# Editing a minibinder against a PASTA domain-containing protein

The target is a PASTA domain-containing protein from Actinoplanes.

Target sequence, possibly a single domain: MEVADAAGQQAGTVTAVQMPGTQVRPDVAAGIAEELMATGYVRIDGTGWLSNDTYAGGDQIDEVTEGEPGSVALRVTRDELFRSAS

Starting binder sequence: SGEEERERRERRRRLLEIIKRAVEFARAKGLSAADEVERRLLEALRSGIDDFDYIMALALRIVRDEYGEDSPEYKTFEKFILALFAAELARQFQ

Predicted complex (target, then binder):
């Protein structure tokens, strides 16, 4: 499932989804982790080997098109996403 | 409280709808695991589990165990389940 940012740029593919209030901690800085756990999040594997995983909070998602596969449109640009800490 | 009960009922209703859609997709693709997905997800819900993340992880695990993580069957199911769950996440912020 591919992710496009608010500028129409490709942000990567979804590899995980967690609902708001999740107990599954994302690999980000501690304050950001609690925020993402509260809003829910998608984990995005970046394009190519040069890109780290990023996370979009549930509040950063504009629209999801269901399908085989579906797609995600973000409300923000890909540089506004939260990068993996490792 | 009555508000907490209403929220729990609505959450359960949404989970039942998600389970139905996951099972319908598995059956449309001819997955042999479709009946087990239905049985185990409904058993989890009946036992009091109302956690969206748990239910979707269980659905994925059942199909992964049957077909293997690298199989086209699992990958197709995973893509649908992730899309279904992402749509639910997005709806909560609409």
């Amino acid at each position: 499932m591919e992710v496009a940012d608010a500028a129409g740029q490709q942000a990567g593919t979804v590899t995980a989804v967690q609902m708001p209030g999740t107990q599954v901690r994302p690999d980000v800085a501690a304050g950001i982790a609690e925020e993402l756990m509260a809003t829910g999040y998608v984990r995005i594997d970046g394009t190519g080997w040069l890109s780290n995983d990023t996370y979009a909070g549930g509040d950063q998602i504009d629209e999801v098109t269901e399908g085989e596969p579906g797609s995600v449109a973000l409300r923000v640009t890909r540089d506004e996403l939260f990068r993996s800490a490792s | 409280s009555g508000e907490e009960e209403r929220e729990r009922r609505e959450r359960r209703r949404r989970l039942l709808e998600i389970i139905k859609r996951a099972v319908e997709f598995a059956r449309a693709k001819g997955l042999s695991a479709a009946d087990e997905v239905e049985r185990r997800l409904l058993e989890a819900l009946r036992s009091g589990i109302d956690d969206f993340d748990y239910i979707m992880a269980l659905a994925l695990r059942i199909v992964r165990d049957e077909y293997g993580e690298d199989s086209p069957e699992y990958k197709t199911f995973e893509k649908f389940i992730l899309a279904l769950f992402a749509a639910e996440l997005a709806r909560q912020f609409q």

All structures and binding effects described here are computed, not measured.

## F25V

Q: What does F25V do in the binder's first helix?

A: It is predicted to be tolerated, and the starting design remains the current lead. The phenylalanine ring rests against target E68, while the shorter valine has no lasting partner, so this contact seems dispensable.

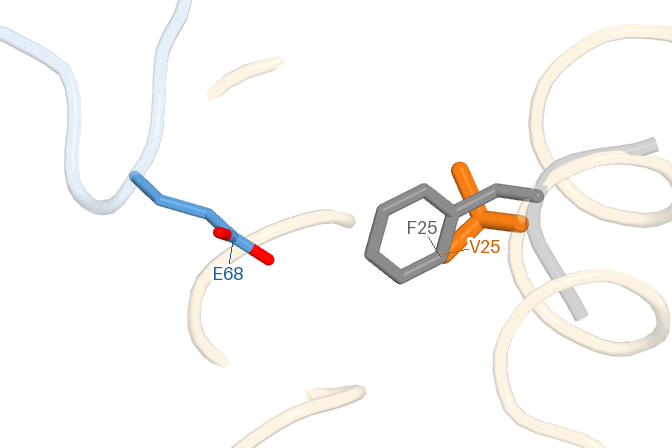
F25V beside target E68, with the old side chain gray, the new one orange and target residues blue. Throughout, dashed lines are the polar contacts of just the one model drawn; some don't hold up in repeat predictions, and the text doesn't count them.

## D53E

Q: How does D53E, a longer acid in binder helix 3, fare?

A: It ties with the current lead and is not kept. Both acids hydrogen-bond to target T22 and the M19 backbone. Glutamate still touches Q18 and trades packing against M19 for T22, apparently an even exchange.

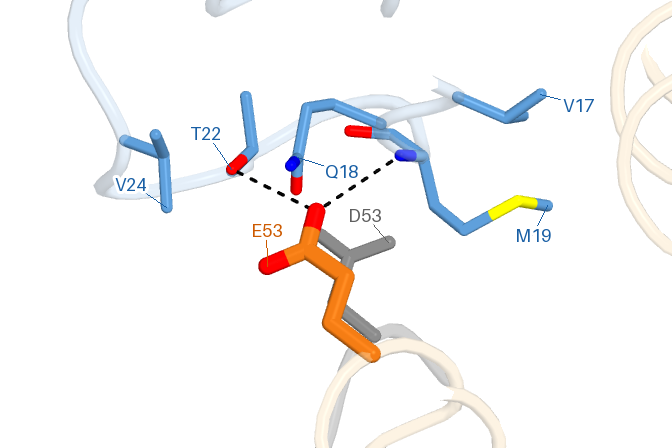
D53E with target Q18, M19 and T22.

## F25H

Q: What about a polar ring in helix 1, through F25H?

A: The modelled interface holds steady, so F25 stays. Histidine preserves the contact with target E68 and adds a hydrogen bond to it, perhaps worth little more than the bonds to water it would replace.

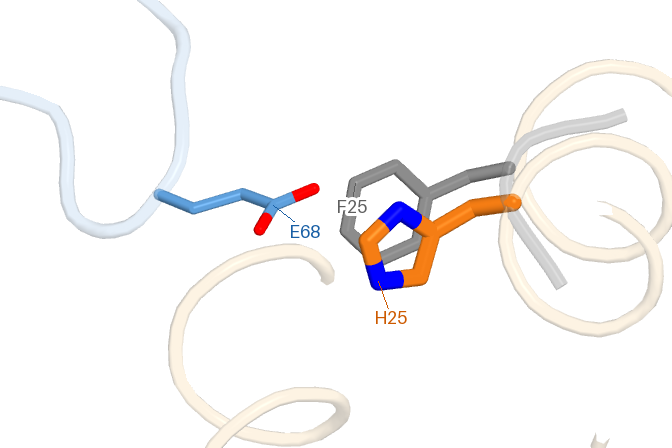
F25H next to target E68.

## K79M and F93Y

Q: What happens when binder helix 4 takes K79M and F93Y together?

A: The variant is level by the score, and neither edit is kept. M79 settles against target P69, which lysine only grazes. Y93 gains a hydrogen bond to the target's T39 backbone but loses contact with P20. The separate effects may be small or may cancel.

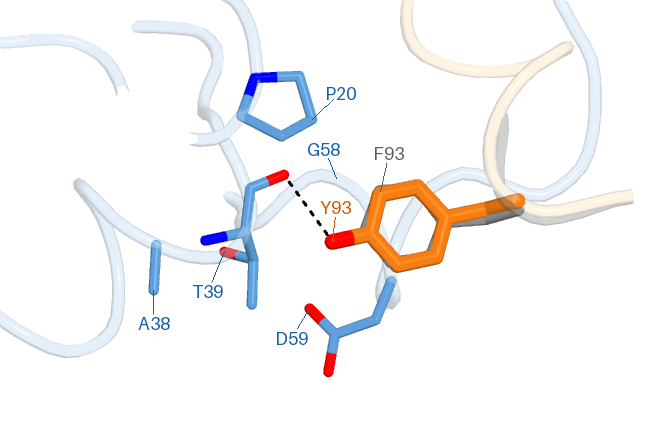
F93Y among target P20, T39, G58 and D59.

## L82M

Q: Does L82M, a more flexible side chain in helix 4, matter?

A: It is predicted to be tolerated, with no gain to carry forward. Leucine lies along target strand residues T15, A16 and V17, and methionine exchanges A16 for V14. Either hydrophobic shape seems to suit this surface.

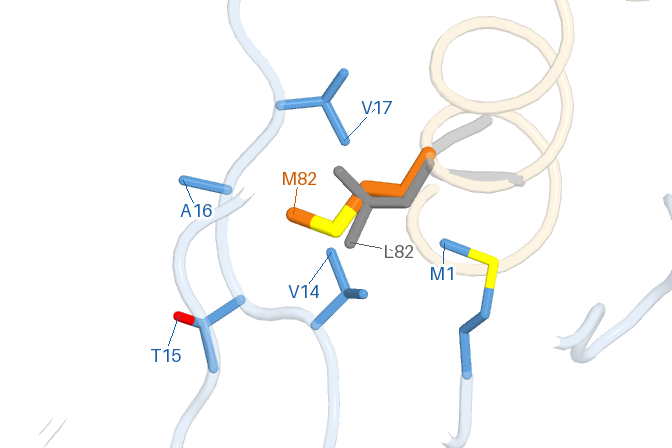
L82M along target V14, T15, A16 and V17.

## E88W

Q: What comes of E88W, from an acid to a large aromatic in helix 4?

A: Binding is about as likely as before, by the model, and E88 stays. Both residues lean on target M19, and the extra bulk finds no new partner.

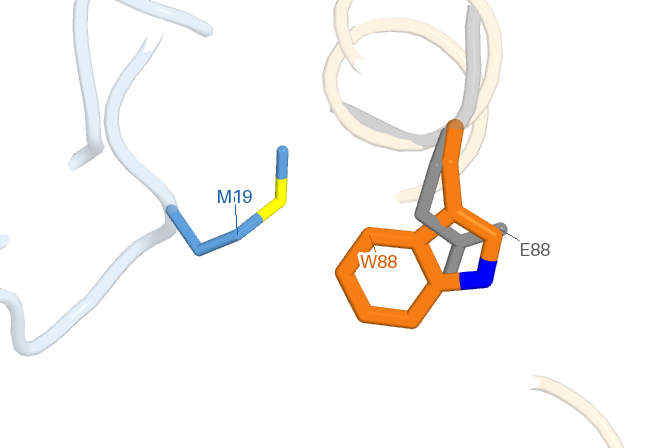
E88W beside target M19.

## Q94K

Q: How does Q94K, at the binder's C-terminal tip, compare?

A: It is equivalent by the score and is set aside. Glutamine only brushes target D62 and R75, and lysine makes no stable contact, so there is probably little to lose.

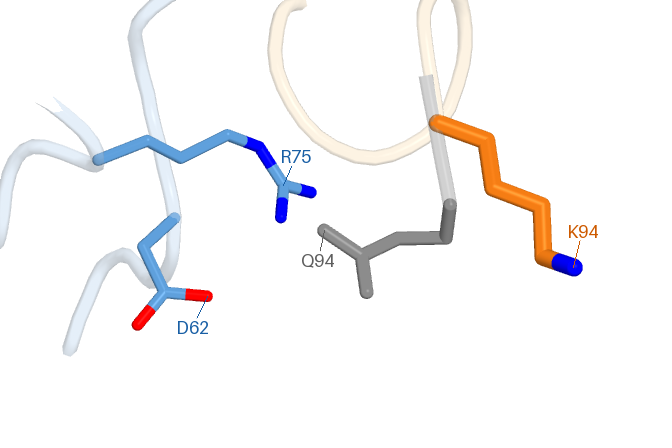
Q94K with target D62 and R75.

## E88L

Q: Back in helix 4, what does E88L do?

A: The modelled interface is about as good, leaving the current lead in place. Leucine touches target M19 just as glutamate does. As with tryptophan, a greasier neighbor for that methionine brings no evident benefit.

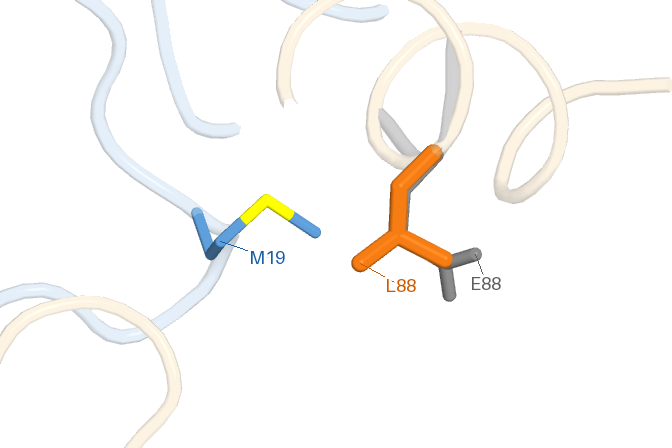
E88L next to target M19.

## D53T

Q: What follows when D53T removes a charge from helix 3?

A: The edit is predicted to be tolerated but is not kept. Threonine gives up aspartate's packing and its hydrogen bonds to target M19 and T22, bonding to Q18 instead. That new bond may offset the losses.

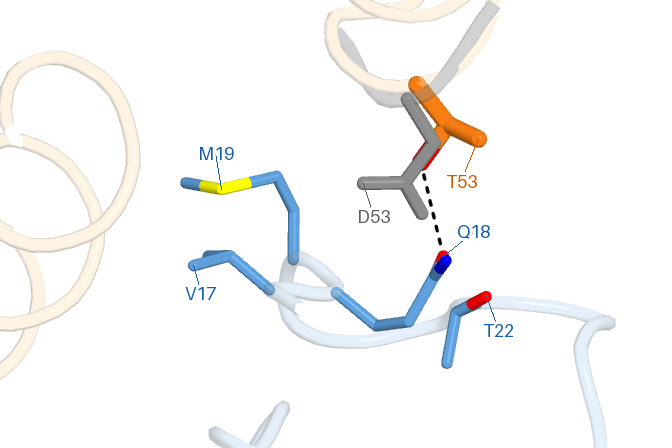
D53T with target Q18, M19 and T22.

## F93K

Q: How does F93K fare at the end of helix 4?

A: It draws level by the score, so the current lead stands. Lysine retains the ring's contacts with target T39 and G58 but loses P20 and D59, while binder A86 picks up target M1. The ring appears unnecessary.

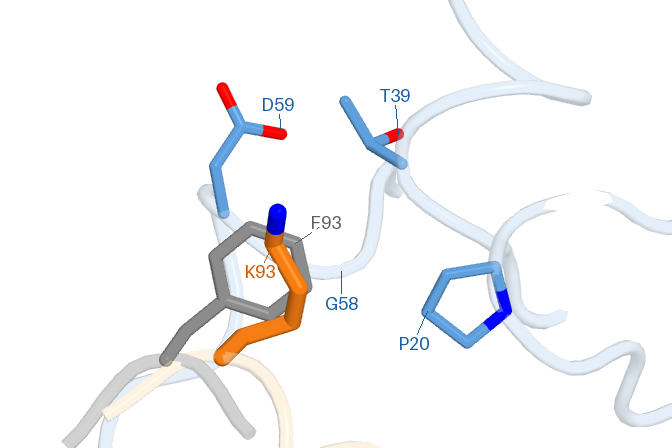
F93K among target P20, T39, G58 and D59.

## A83S

Q: What does A83S, adding a hydroxyl to helix 4, change?

A: The modelled interface improves, and this variant becomes the current lead. Alanine touches only target M1, whereas serine also meets E66 and hydrogen-bonds to the G67 backbone. Binder T76, F80 and A86 gain contacts with target E68, G67 and M1, respectively. The small polar group plausibly seats the helix against this loop.

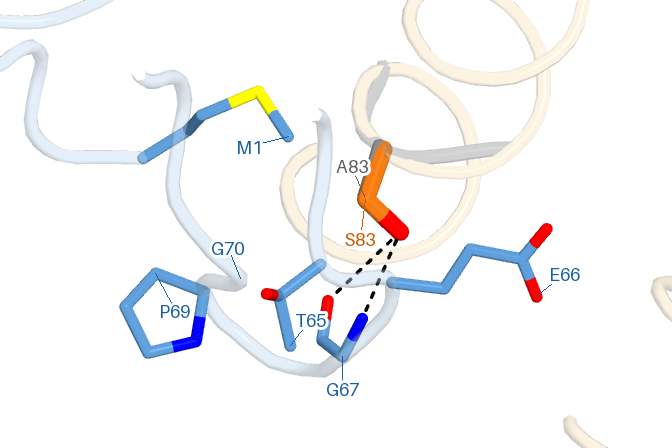
A83S with target M1, E66 and G67.

## F25Y

Q: With S83 in place, what is the effect of F25Y in helix 1?

A: Predicted binding hardly moves, and F25 stays. Like histidine, tyrosine keeps the contact with target E68 and adds a hydrogen bond to it without clear reward. Binder S83 also loses touch with target M1.

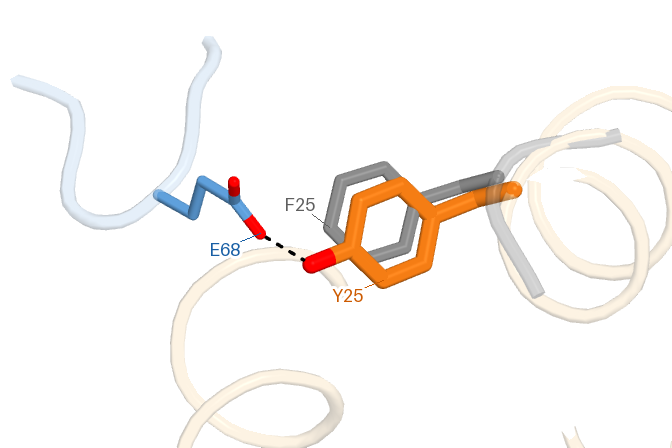
F25Y beside target E68.

## D53T and M56V

Q: How do D53T and M56V behave together in helix 3?

A: The pair is inferior by the score and is dropped. T53 loses aspartate's hydrogen bonds to target M19 and T22 and scarcely reaches Q18. V56 loses methionine's contact with target V17, and binder L82 slips off A16 and V17. Since D53T alone is tolerated in the starting design, M56V or the combination may be responsible.

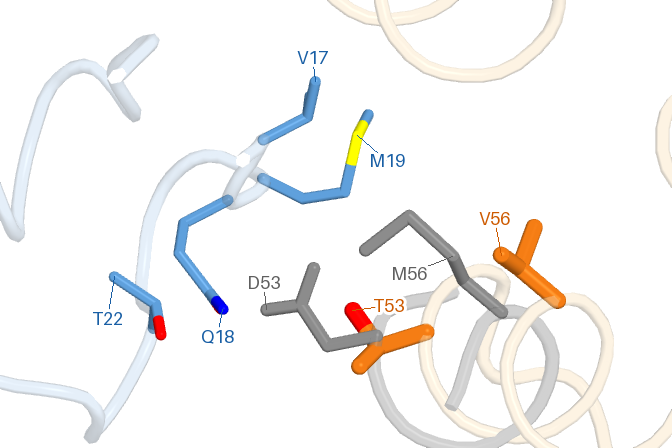
D53T and M56V with target V17, Q18, M19 and T22.

## F93N

Q: What happens when F93N puts a small amide at the end of helix 4?

A: The variant is more likely to bind, by the model, and becomes the current lead. Asparagine gives up the ring's contact with target P20, stays against G58 and D59, and hydrogen-bonds to the backbones of T39 and D59. A short polar side chain seems well matched to these accessible backbone groups.

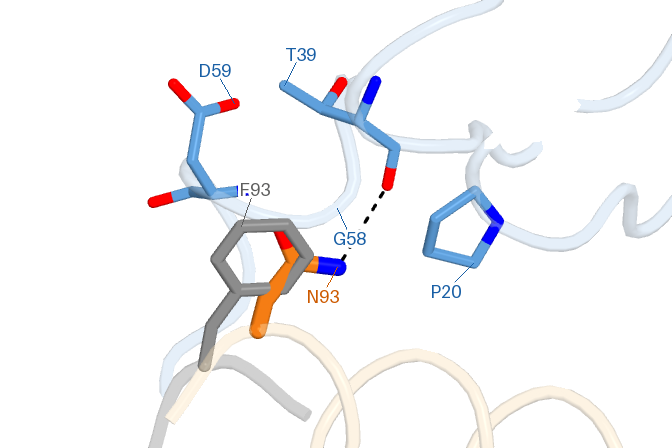
F93N among target P20, T39, G58 and D59.

## R21K and M56Q

Q: What do R21K in helix 1 and M56Q in helix 3 do together?

A: They are predicted to be advantageous, and both join the current lead. K21 preserves arginine's salt bridge to target E66. Q56 replaces methionine's packing against target V17 with a hydrogen bond to its backbone, while binder L82 and F85 gain target V14 and V17, respectively. The new bond is a plausible cause, but neither edit is tested alone.

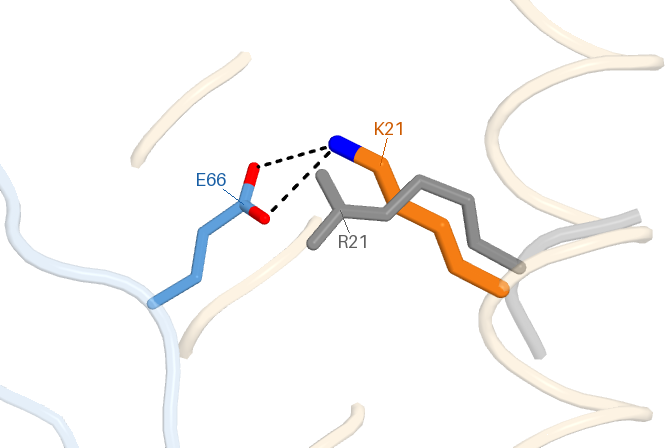
R21K beside target E66.

## K21R and N93Y

Q: How does K21R in helix 1 fare alongside N93Y in helix 4?

A: The modelled interface deteriorates, so K21 and N93 stay. The salt bridge to target E66 and the hydrogen bond to the T39 backbone both survive, and tyrosine even adds contact with P20. These contacts do not explain the decline, and neither edit can be singled out.

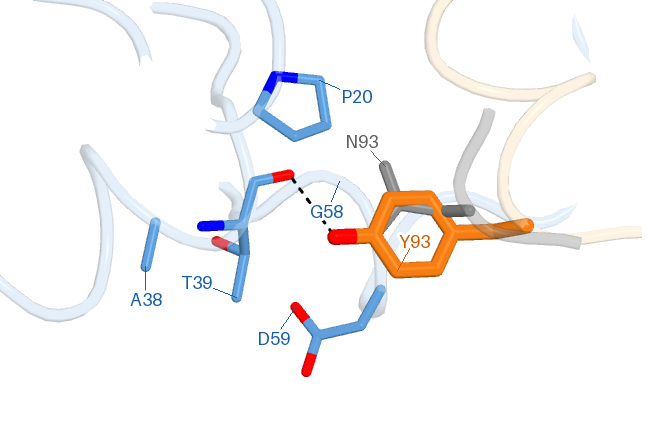
N93Y among target P20, T39, G58 and D59.

## F85K

Q: What does F85K, from an aromatic to a charged residue in helix 4, do?

A: It is predicted to be severely damaging and is rejected. Lysine still touches target V17 and M19 and adds a hydrogen bond to the V17 backbone, but burying a charge against these nonpolar side chains is probably costly. Binder F52 also loses target M19, and binder D53 loses Q18 and its bond to the M19 backbone.

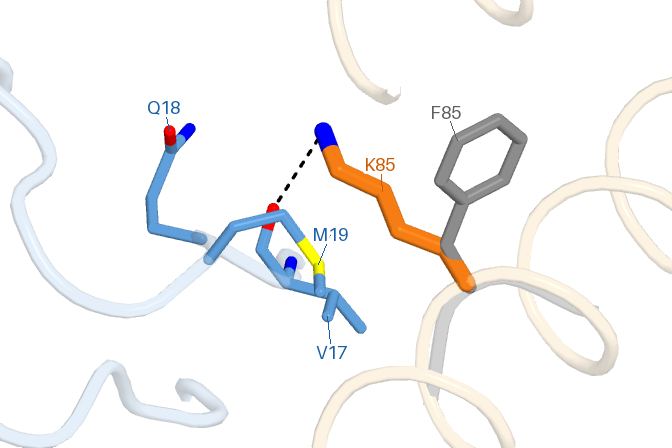
F85K with target V17, Q18 and M19.

## A87Y

Q: What comes of A87Y, a much larger residue in helix 4?

A: It is comparable by the score, and A87 stays. Tyrosine meets the same target residues as alanine, V64 and E66, suggesting spare room but little to gain by filling it.

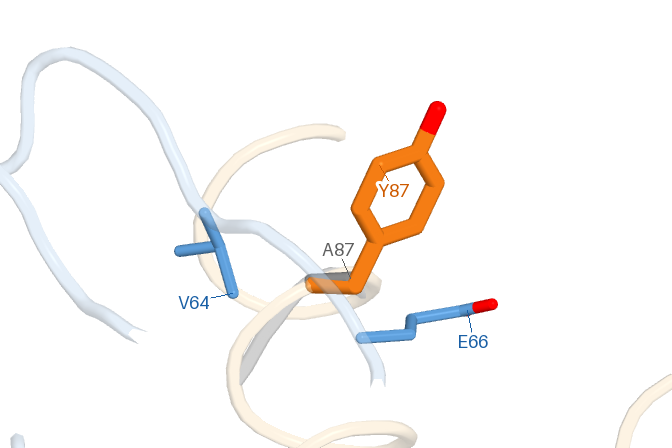
A87Y beside target V64 and E66.

## The final design and what the target wants

The best design carries R21K, M56Q, A83S and F93N, and is far superior to the start by the score.

Final binder sequence: SGEEERERRERRRRLLEIIKKAVEFARAKGLSAADEVERRLLEALRSGIDDFDYIQALALRIVRDEYGEDSPEYKTFEKFILSLFAAELARQNQ

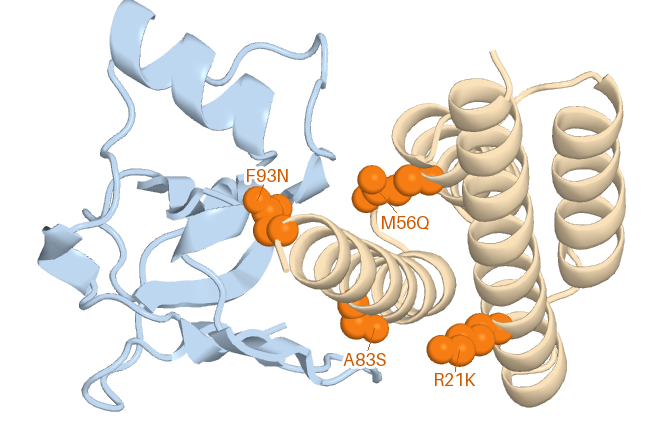
The final complex, with the target pale blue, the binder pale orange and side chains that differ from the start as orange spheres.

The predictions favor a hydrophobic center on binder helix 4. L82 follows the target strand from V14 to V17, F85 covers target V17 and M19, and L89, never edited here, nestles among target M19, P20, Y41 and I61. Methionine is acceptable at binder position 82, but lysine at 85 is the clearest thing to avoid.

Around that center, the model prefers neutral polar side chains that reach the target's backbone: binder S83 to G67, N93 to T39 and, on the evidence of a paired edit, Q56 to V17. Binder K21 and K29 supply positive charges opposite target E66 and E68. Two combinations are disfavored: D53T with M56V, and K21R with N93Y.

Binder positions 25, 87, 88 and 94 accept the replacements tried, but extra bulk or hydrogen bonds there bring no predicted gain. The predictions instead favor keeping the nonpolar center intact and fitting compact polar groups to the backbone around it.